# Reading a nanobody interface, edit by edit

The target is an archaeal nascent polypeptide-associated complex protein, possibly a single domain of it: MIPGMGRGLNPRQLKMLMKRLGIEVEELEGVKRVIIVKEDCELYVEDPSVTIMRTPEGETIQVAGKLKEMPLGSREDAEKEGKREGGVEVPEEDIQLVMDQTGVSRERAIEALKATSGSPAEAILKIMEEG

The starting binder is a 118-residue nanobody: ELQLVESGGGLVQAGGSLTVSCAASGRPLSTYFVGWSRQAPGKERELVAVILLSGSIRYADTVKGRFTISRDNAKNTLYLQMNSLKPEDTAMYYCAAFTVTPKDTSYWGQGTQVTVSG

Co-folded model of the target and the binder:
């Protein structure tokens, strides 16, 4: 056996050998989550490792990570929550509602909406409690 | 920890047949991409047959039609049936398993020598 000829191969060497068999292996970068929507639930994998194996006959996707079963509609709920803190999208009508109900500046209304995950009712309550 | 032990190698005449086996212990082979590689003296290692997680089987062009890979999940054993052997098939044959989790883990046996004379 010559250097590098031990019993095993590292994953990179294995991918090269697989390519010679017509199996192309692509690792997807930057995948935040994979969601599998079933008839009765949703399966989530947060921060997954995702690999696509391509052959002339088709493609297979491999997802590695912790699988979590969630109720139907969880993807839509997560999208709404993901739009609140840090990167929260704050609709103009919600900003105006908070301003109308509390009398605060636009900036304060936005701050309160972000702090309450985009909920105008909770933002109004938060402002009033401080007040 | 998955462990792989190859067996069944030996000396065979050109045109002959031989089956090599890979006994797995520690974990089920059914959860891995599995296959056989080989390495002849002075040559690069070559992956000759693979069973994908989908159940699809791929062969190198150099062995297609002559070699058959199979897996017995109940015995946790991988096989390579080699027919119509040629001197060019002389190599150390290694069983391999590649995990999905973590994606950079591979397991290999110590190999079994196949020598084709004539």
């Amino acid at each position: 056996m010559i250097p590098g000829m031990g019993r095993g191969l590292n994953p990179r060497q294995l991918k090269m050998l697989m390519k010679r068999l017509g199996i192309e292996v692509e690792e997807l970068e930057g995948v935040k989550r994979v969601i599998i929507v079933k008839e009765d639930c949703e399966l989530y994998v947060e921060d997954p490792s995702v690999t696509i194996m391509r052959t002339p006959e088709g493609e297979t996707i491999q997802v590695a990570g912790k699988l979590k079963e969630m109720p139907l509609g969880s993807r839509e709920d997560a999208e709404k929550e993901g739009k609140r803190e840090g990167g929260v999208e704050v609709p103009e009508e919600d900003i105006q509602l908070v301003m109308d109900q509390t009398g605060v500046s636009r900036e304060r209304a936005i701050e309160a909406l972000k702090a309450t995950s985009g909920s105008p009712a909770e933002a109004i309550l938060k402002i009033m409690e401080e007040g | 920890e998955l462990q792989l032990v190859e067996s069944g190698g030996g000396l065979v005449q050109a045109g002959g047949s031989l089956t090599v086996s890979c006994a797995a212990s520690g974990r089920p082979l059914s959860t891995y991409f599995v296959g056989w590689s080989r390495q002849a003296p002075g040559k690069e290692r070559e992956l000759v047959a693979v069973i994908l997680l989908s159940g699809s089987i791929r062969y190198a062009d150099t062995v297609k039609g002559r070699f058959t890979i199979s897996r017995d999940n109940a015995k946790n054993t991988l096989y390579l049936q080699m027919n119509s052997l040629k001197p060019e098939d002389t190599a150390m044959y290694y069983c391999a398993a590649f995990t999905v989790t973590p994606k950079d883990t591979s397991y290999w046996g110590q190999g079994t020598q196949v020598t084709v004379s004539g």

The site spans a helix, strands and loops. Binder L47, V50 and F98 cover the hydrophobic helix face formed by target L14, L17, M18 and L21. Binder F33 and T101 meet the strands, W108 lies along target loop residues R7 to L9, and binder R58 forms a salt bridge with target E57.

Residues are numbered sequentially along each chain, without an antibody scheme. Every structure here is a model, and every binding outcome is a prediction rather than a measurement.

## Round 1: V100->L and K103->N

In the computational model, do V100->L and K103->N, both in CDR3, tighten or loosen the complex?

Prediction: Neither; the modelled complex is about as tight, and the start remains the running best.

Binder V100 only grazes target Q62. Leucine reaches target M18, V25 and M53, and its backbone hydrogen-bonds to T51. Binder position 103 has no lasting contact either way. The pose also shifts, so the new contacts may not be a net gain.

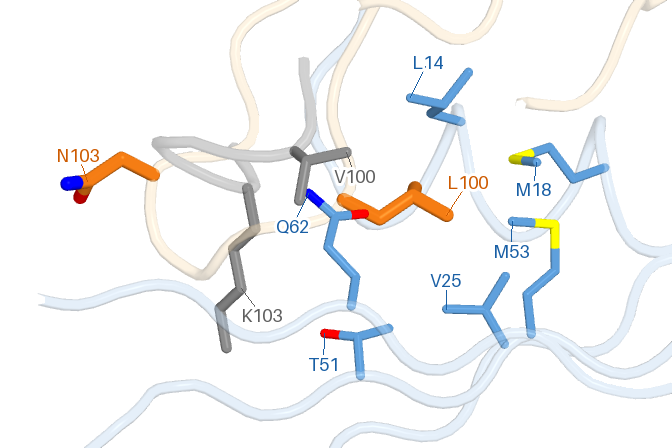
V100->L and K103->N near target M18, V25 and M53, with the old binder overlaid on the new pose, old side chains gray, new ones orange and target residues blue. Dashes in these pictures mark polar contacts in a single prediction; the text follows the consensus of the predictions, so the two can differ.

## Round 2: S56->I

What does S56->I, in CDR2, do to predicted binding?

Prediction: It enhances binding, and this variant becomes the running best.

Serine makes no persistent contact, whereas isoleucine rests against target loop residues E57 and G58. Nearby, binder S54 gains packing and a hydrogen bond with target T60. The larger side chain plausibly helps seat CDR2 in this version of the binder.

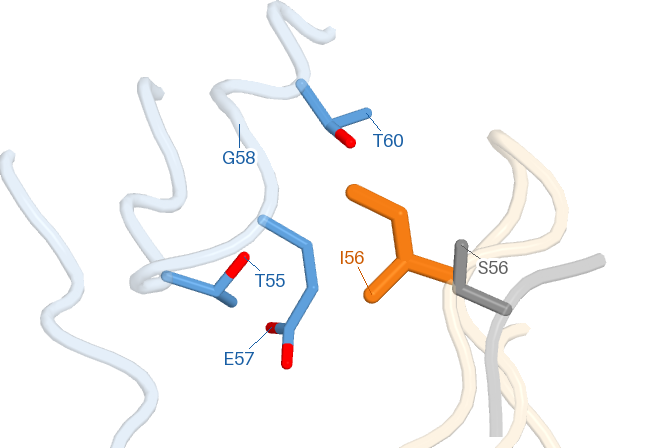
S56->I beside target E57, G58 and T60.

## Round 3: V100->A

How does the V100->A variant compare with the running best in computed affinity?

Prediction: It matches closely, so valine stays.

In the running best, binder V100 lies against target T51 and M53. Alanine gives up M53 but makes backbone hydrogen bonds to target T51 and Q62, while binder F33 and P102 lose some packing. The backbone bonds may offset those losses.

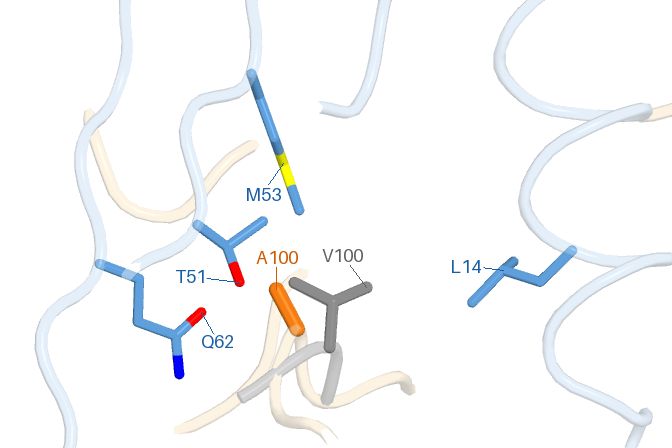
V100->A with target T51, M53 and Q62.

## Round 4: P102->M

What does P102->M, in CDR3, do to the modelled interaction?

Prediction: Nothing notable; the interaction holds, and proline stays.

Proline touches target A64, while flexible methionine reaches the hydrophobic target residues L14, M18 and M53. Other contacts lapse, including the hydrogen bond from binder S54 to target T60, which suggests an even trade.

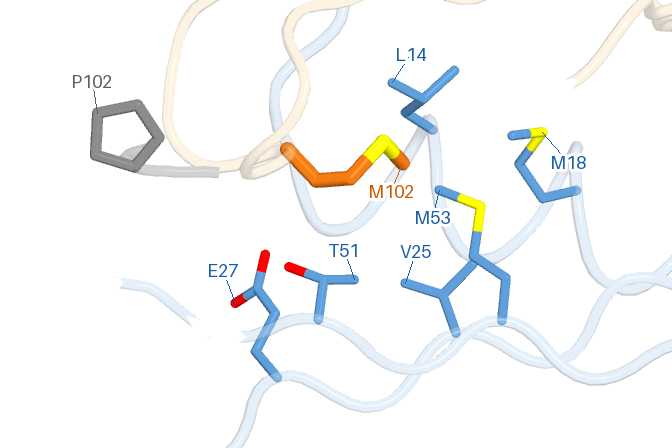
P102->M near target L14, M18 and M53, with the old binder overlaid on the new pose.

## Round 5: F33->N

With F33->N in CDR1, is the binder expected to hold the target as well as before?

Prediction: Yes, and even better. N33 joins I56 in the running best.

Phenylalanine leans on target M53 and Q62; the smaller, polar asparagine hydrogen-bonds to Q62. Binder L52, L53 and F98 gain contacts with target I23, Q62 and M18, respectively. Removing the bulky phenyl ring may let the neighbouring loops settle closer, so the hydrogen bond need not be the cause.

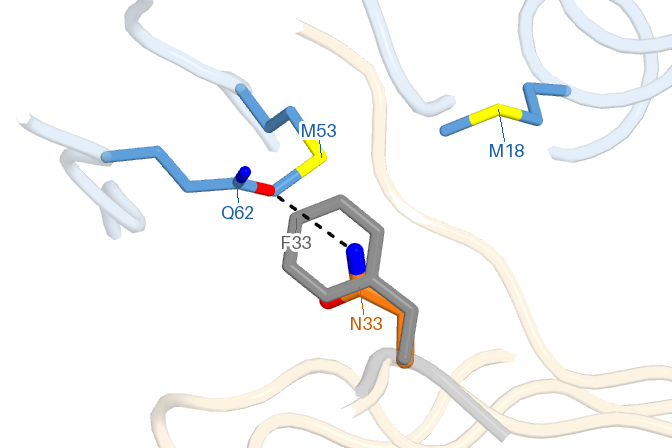
F33->N with target M18, M53 and Q62.

## Round 6: Y59->E

In the model, does Y59->E tighten or loosen the complex?

Prediction: Neither, and the edit is set aside.

At this CDR2 position, tyrosine and glutamate both merely brush target L21. Although binder N33 and R45 gain contacts, position 59 itself seems too peripheral for the new charge to matter.

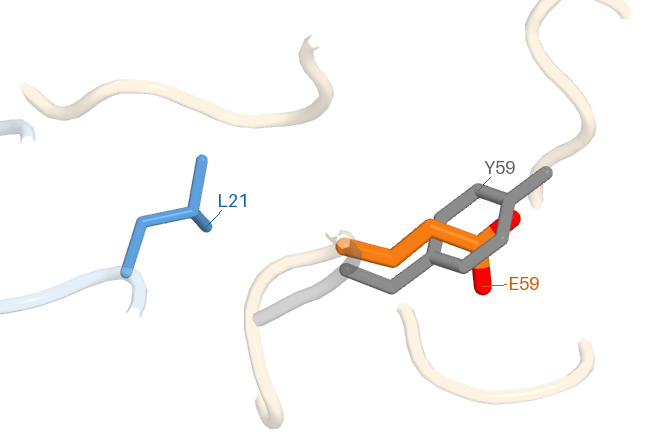
Y59->E near target L21.

## Round 7: D104->T

What is the computed effect of D104->T, in CDR3, on binding?

Prediction: Binding is essentially unchanged, so aspartate stays.

Aspartate touches target P11 and forms a salt bridge with K15. Neutral threonine gives up that pairing but contacts target P11 and L14. Elsewhere, contacts are both gained and lost. The salt bridge appears replaceable, perhaps because helix packing compensates.

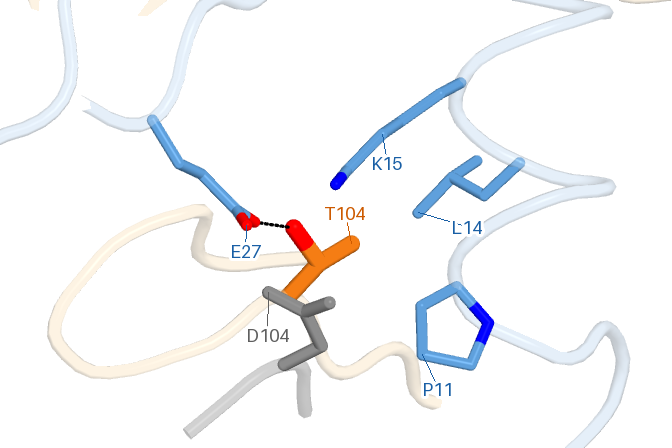
D104->T with target P11, L14 and K15.

## Round 8: T101->L

How does the predicted affinity of the T101->L variant compare with that of the running best?

Prediction: The two are about level, and the edit is not kept.

Binder T101, in CDR3, hydrogen-bonds to target T51. Leucine loses that bond and spreads across target strand residues S49 to T51 and Q62 to A64. The wider coverage may be offset as binder V100 leaves target M18 and binder D104 nears the like charge of target E27.

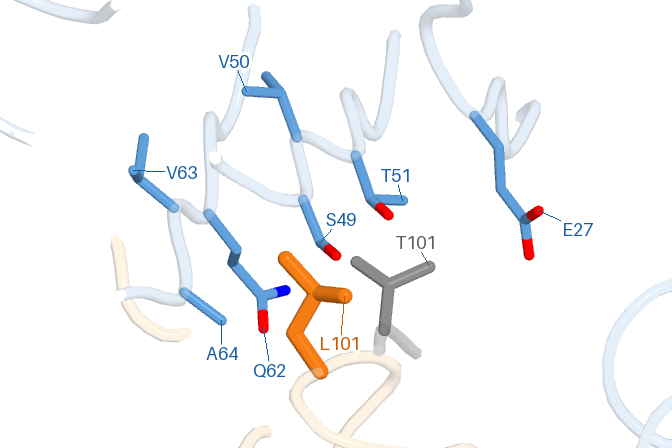
T101->L with target S49, T51, Q62 and A64.

## Round 9: N33->H

What happens to the modelled interaction with N33->H?

Prediction: It holds steady, and asparagine stays.

Histidine preserves the hydrogen bond to target Q62 and adds contact with target M53, while binder L53 loses touch with Q62. A polar ring smaller than phenylalanine's seems acceptable here.

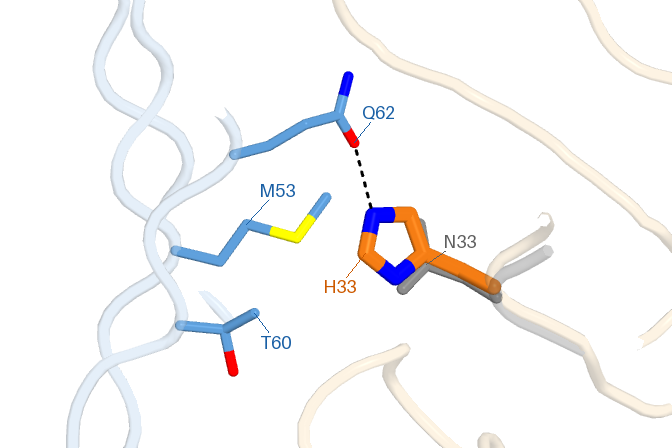
N33->H beside target M53 and Q62.

## Round 10: V50->M

With V50->M in CDR2, does the modelled binder still hold on as well?

Prediction: Yes, just as well. The running best is unchanged.

Binder V50 meets target L21 and I23, and the longer methionine also reaches M18. Binder W108, however, loses target L14, among other shifts. This hydrophobic patch seems to accept either length.

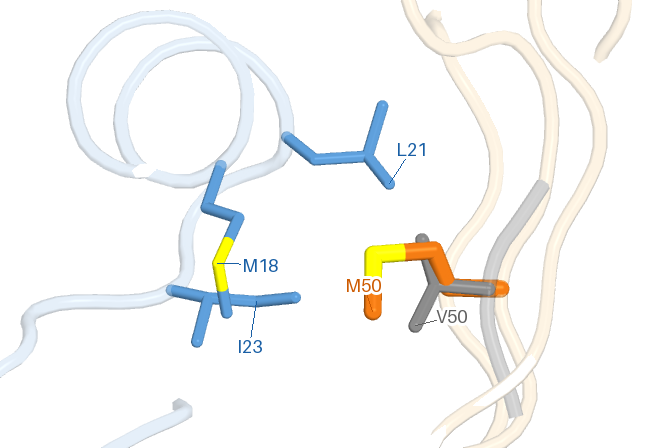
Binder V50->M with target M18, L21 and I23.

## Round 11: N33->I and T101->P

Do N33->I and T101->P together tighten or loosen the computed complex?

Prediction: Neither, so both are set aside.

Isoleucine exchanges the hydrogen bond to target Q62 for nonpolar contact with M53. Proline lacks threonine's hydroxyl, yet bonds to target T51 through its backbone and touches E27. Binder S54 loses its bond to target T60. Neither replaced polar side chain looks essential, though the edits could mask each other.

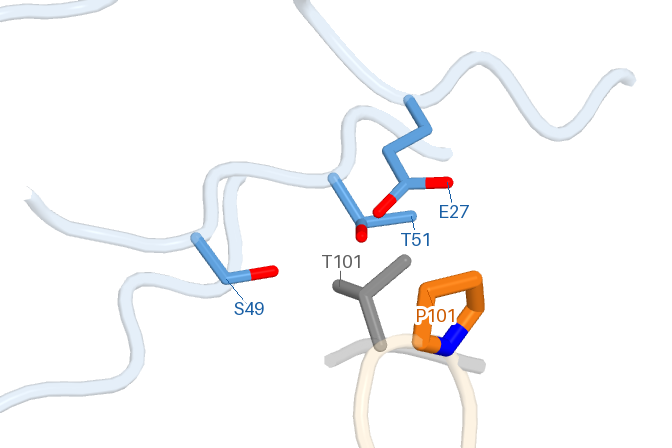
T101->P with target E27, S49 and T51.

## Round 12: N33->S and I56->E

What do N33->S and I56->E do to predicted binding?

Prediction: They impair it, and the running best stands.

Serine loses asparagine's bond to target Q62 and finds no stable partner. Glutamate hydrogen-bonds to target T55, but loses isoleucine's contact with G58 and puts a negative charge beside target E57. Binder V50, L53 and S54 also lose contacts. Charge repulsion is a plausible cause, but the two edits cannot be judged separately.

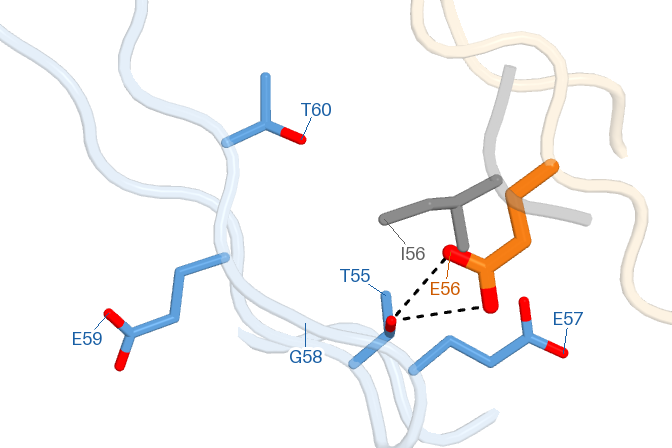
I56->E near target T55, E57 and G58.

## Round 13: L52->V

Where does L52->V, in CDR2, leave the expected affinity relative to the running best?

Prediction: At about the same level, so leucine stays.

Leucine spans target I23 and M53, while the shorter valine retains only M53. Binder N33 also loses its bond to target Q62. Both lost contacts appear dispensable here, perhaps offset as binder T101 meets target A64.

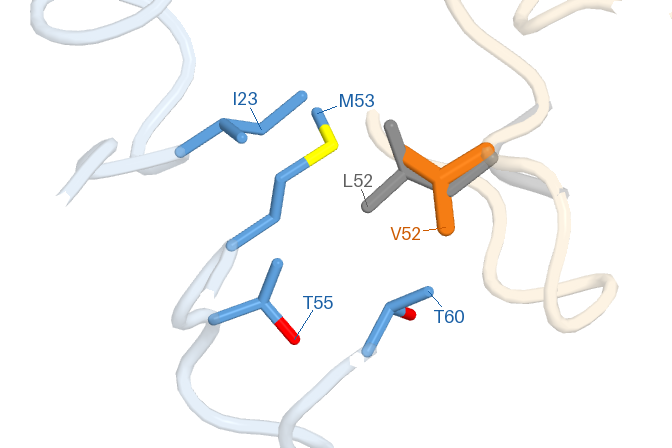
L52->V with target I23 and M53.

## Round 14: T101->V and D104->I

What do T101->V and D104->I do to the interaction in the model?

Prediction: They tighten it, and both enter the running best.

Valine trades threonine's contacts with target T51 for packing against Q62 and A64. Isoleucine replaces the salt bridge with packing against target P11, K15 and E27. Binder V100 gains a backbone bond to target T51, although binder N33 and R45 lose hydrogen bonds.

Branched nonpolar side chains may fit this surface better, since even lysine and glutamate offer hydrocarbon stretches to lean on. Neither edit is tested alone, so the credit belongs to the pair.

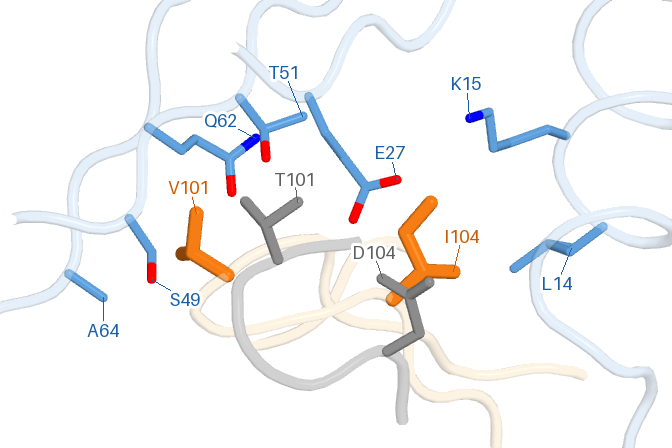
T101->V and D104->I with target K15, E27, Q62 and A64.

## Round 15: I56->S and Y59->F

With I56->S and Y59->F, is the binder expected to hold on as well as before?

Prediction: Yes, about as well, and neither edit is kept.

Isoleucine rests on target E57, whereas serine only skims T55 and E57. Binder position 59 hardly reaches target L21 with either ring. The contacts do not explain why undoing round 2 now shows no cost; the altered background or the paired edit may matter.

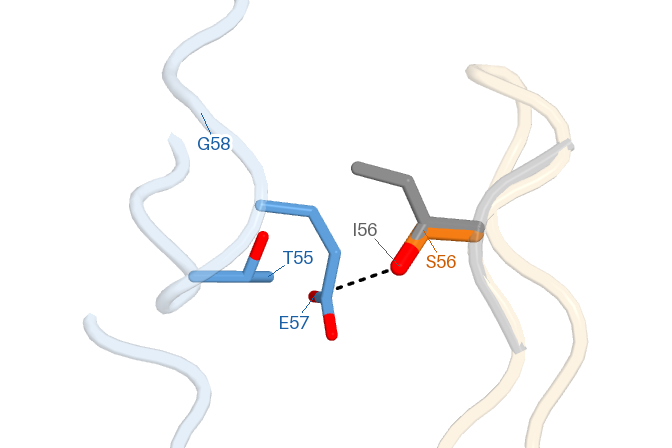
I56->S near target T55, E57 and G58.

## What this target wants

The best design overall comes from round 14, carries F33->N, S56->I, T101->V and D104->I, and is predicted to bind far better than the start: ELQLVESGGGLVQAGGSLTVSCAASGRPLSTYNVGWSRQAPGKERELVAVILLSGIIRYADTVKGRFTISRDNAKNTLYLQMNSLKPEDTAMYYCAAFTVVPKITSYWGQGTQVTVSG

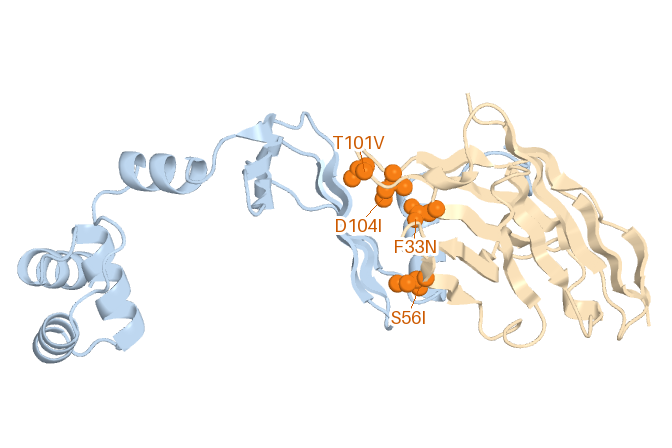
The final complex, with the target pale blue, the binder pale orange and side chains that differ from the start as orange spheres.

In this confidently modelled interface, hydrophobic binder residues L47, V50 and F98 cover the target helix, while L52 and V100 meet target M53. Binder V100 and P102 make backbone hydrogen bonds to target T51 and S49. Binder S106 and W108 hold the loop around target L9, and binder R58 and E44 form salt bridges with target E57 and R20. Several of these positions are never varied, so their importance is inferred from contacts.

The predictions favor branched nonpolar side chains at binder positions 101 and 104 together, and something less bulky than phenylalanine at 33, such as asparagine or histidine. They favor isoleucine at 56, though its advantage seems to depend on context. Positions 50, 52 and 100 tolerate nonpolar side chains of different sizes, and 59 is permissive.

The combination to avoid, in these predictions, is serine at binder position 33 with glutamate at 56, beside target E57. Nor do they reward extra reach alone: longer side chains at 50, 100, 101 and 102 touch more of the target without improving predicted binding.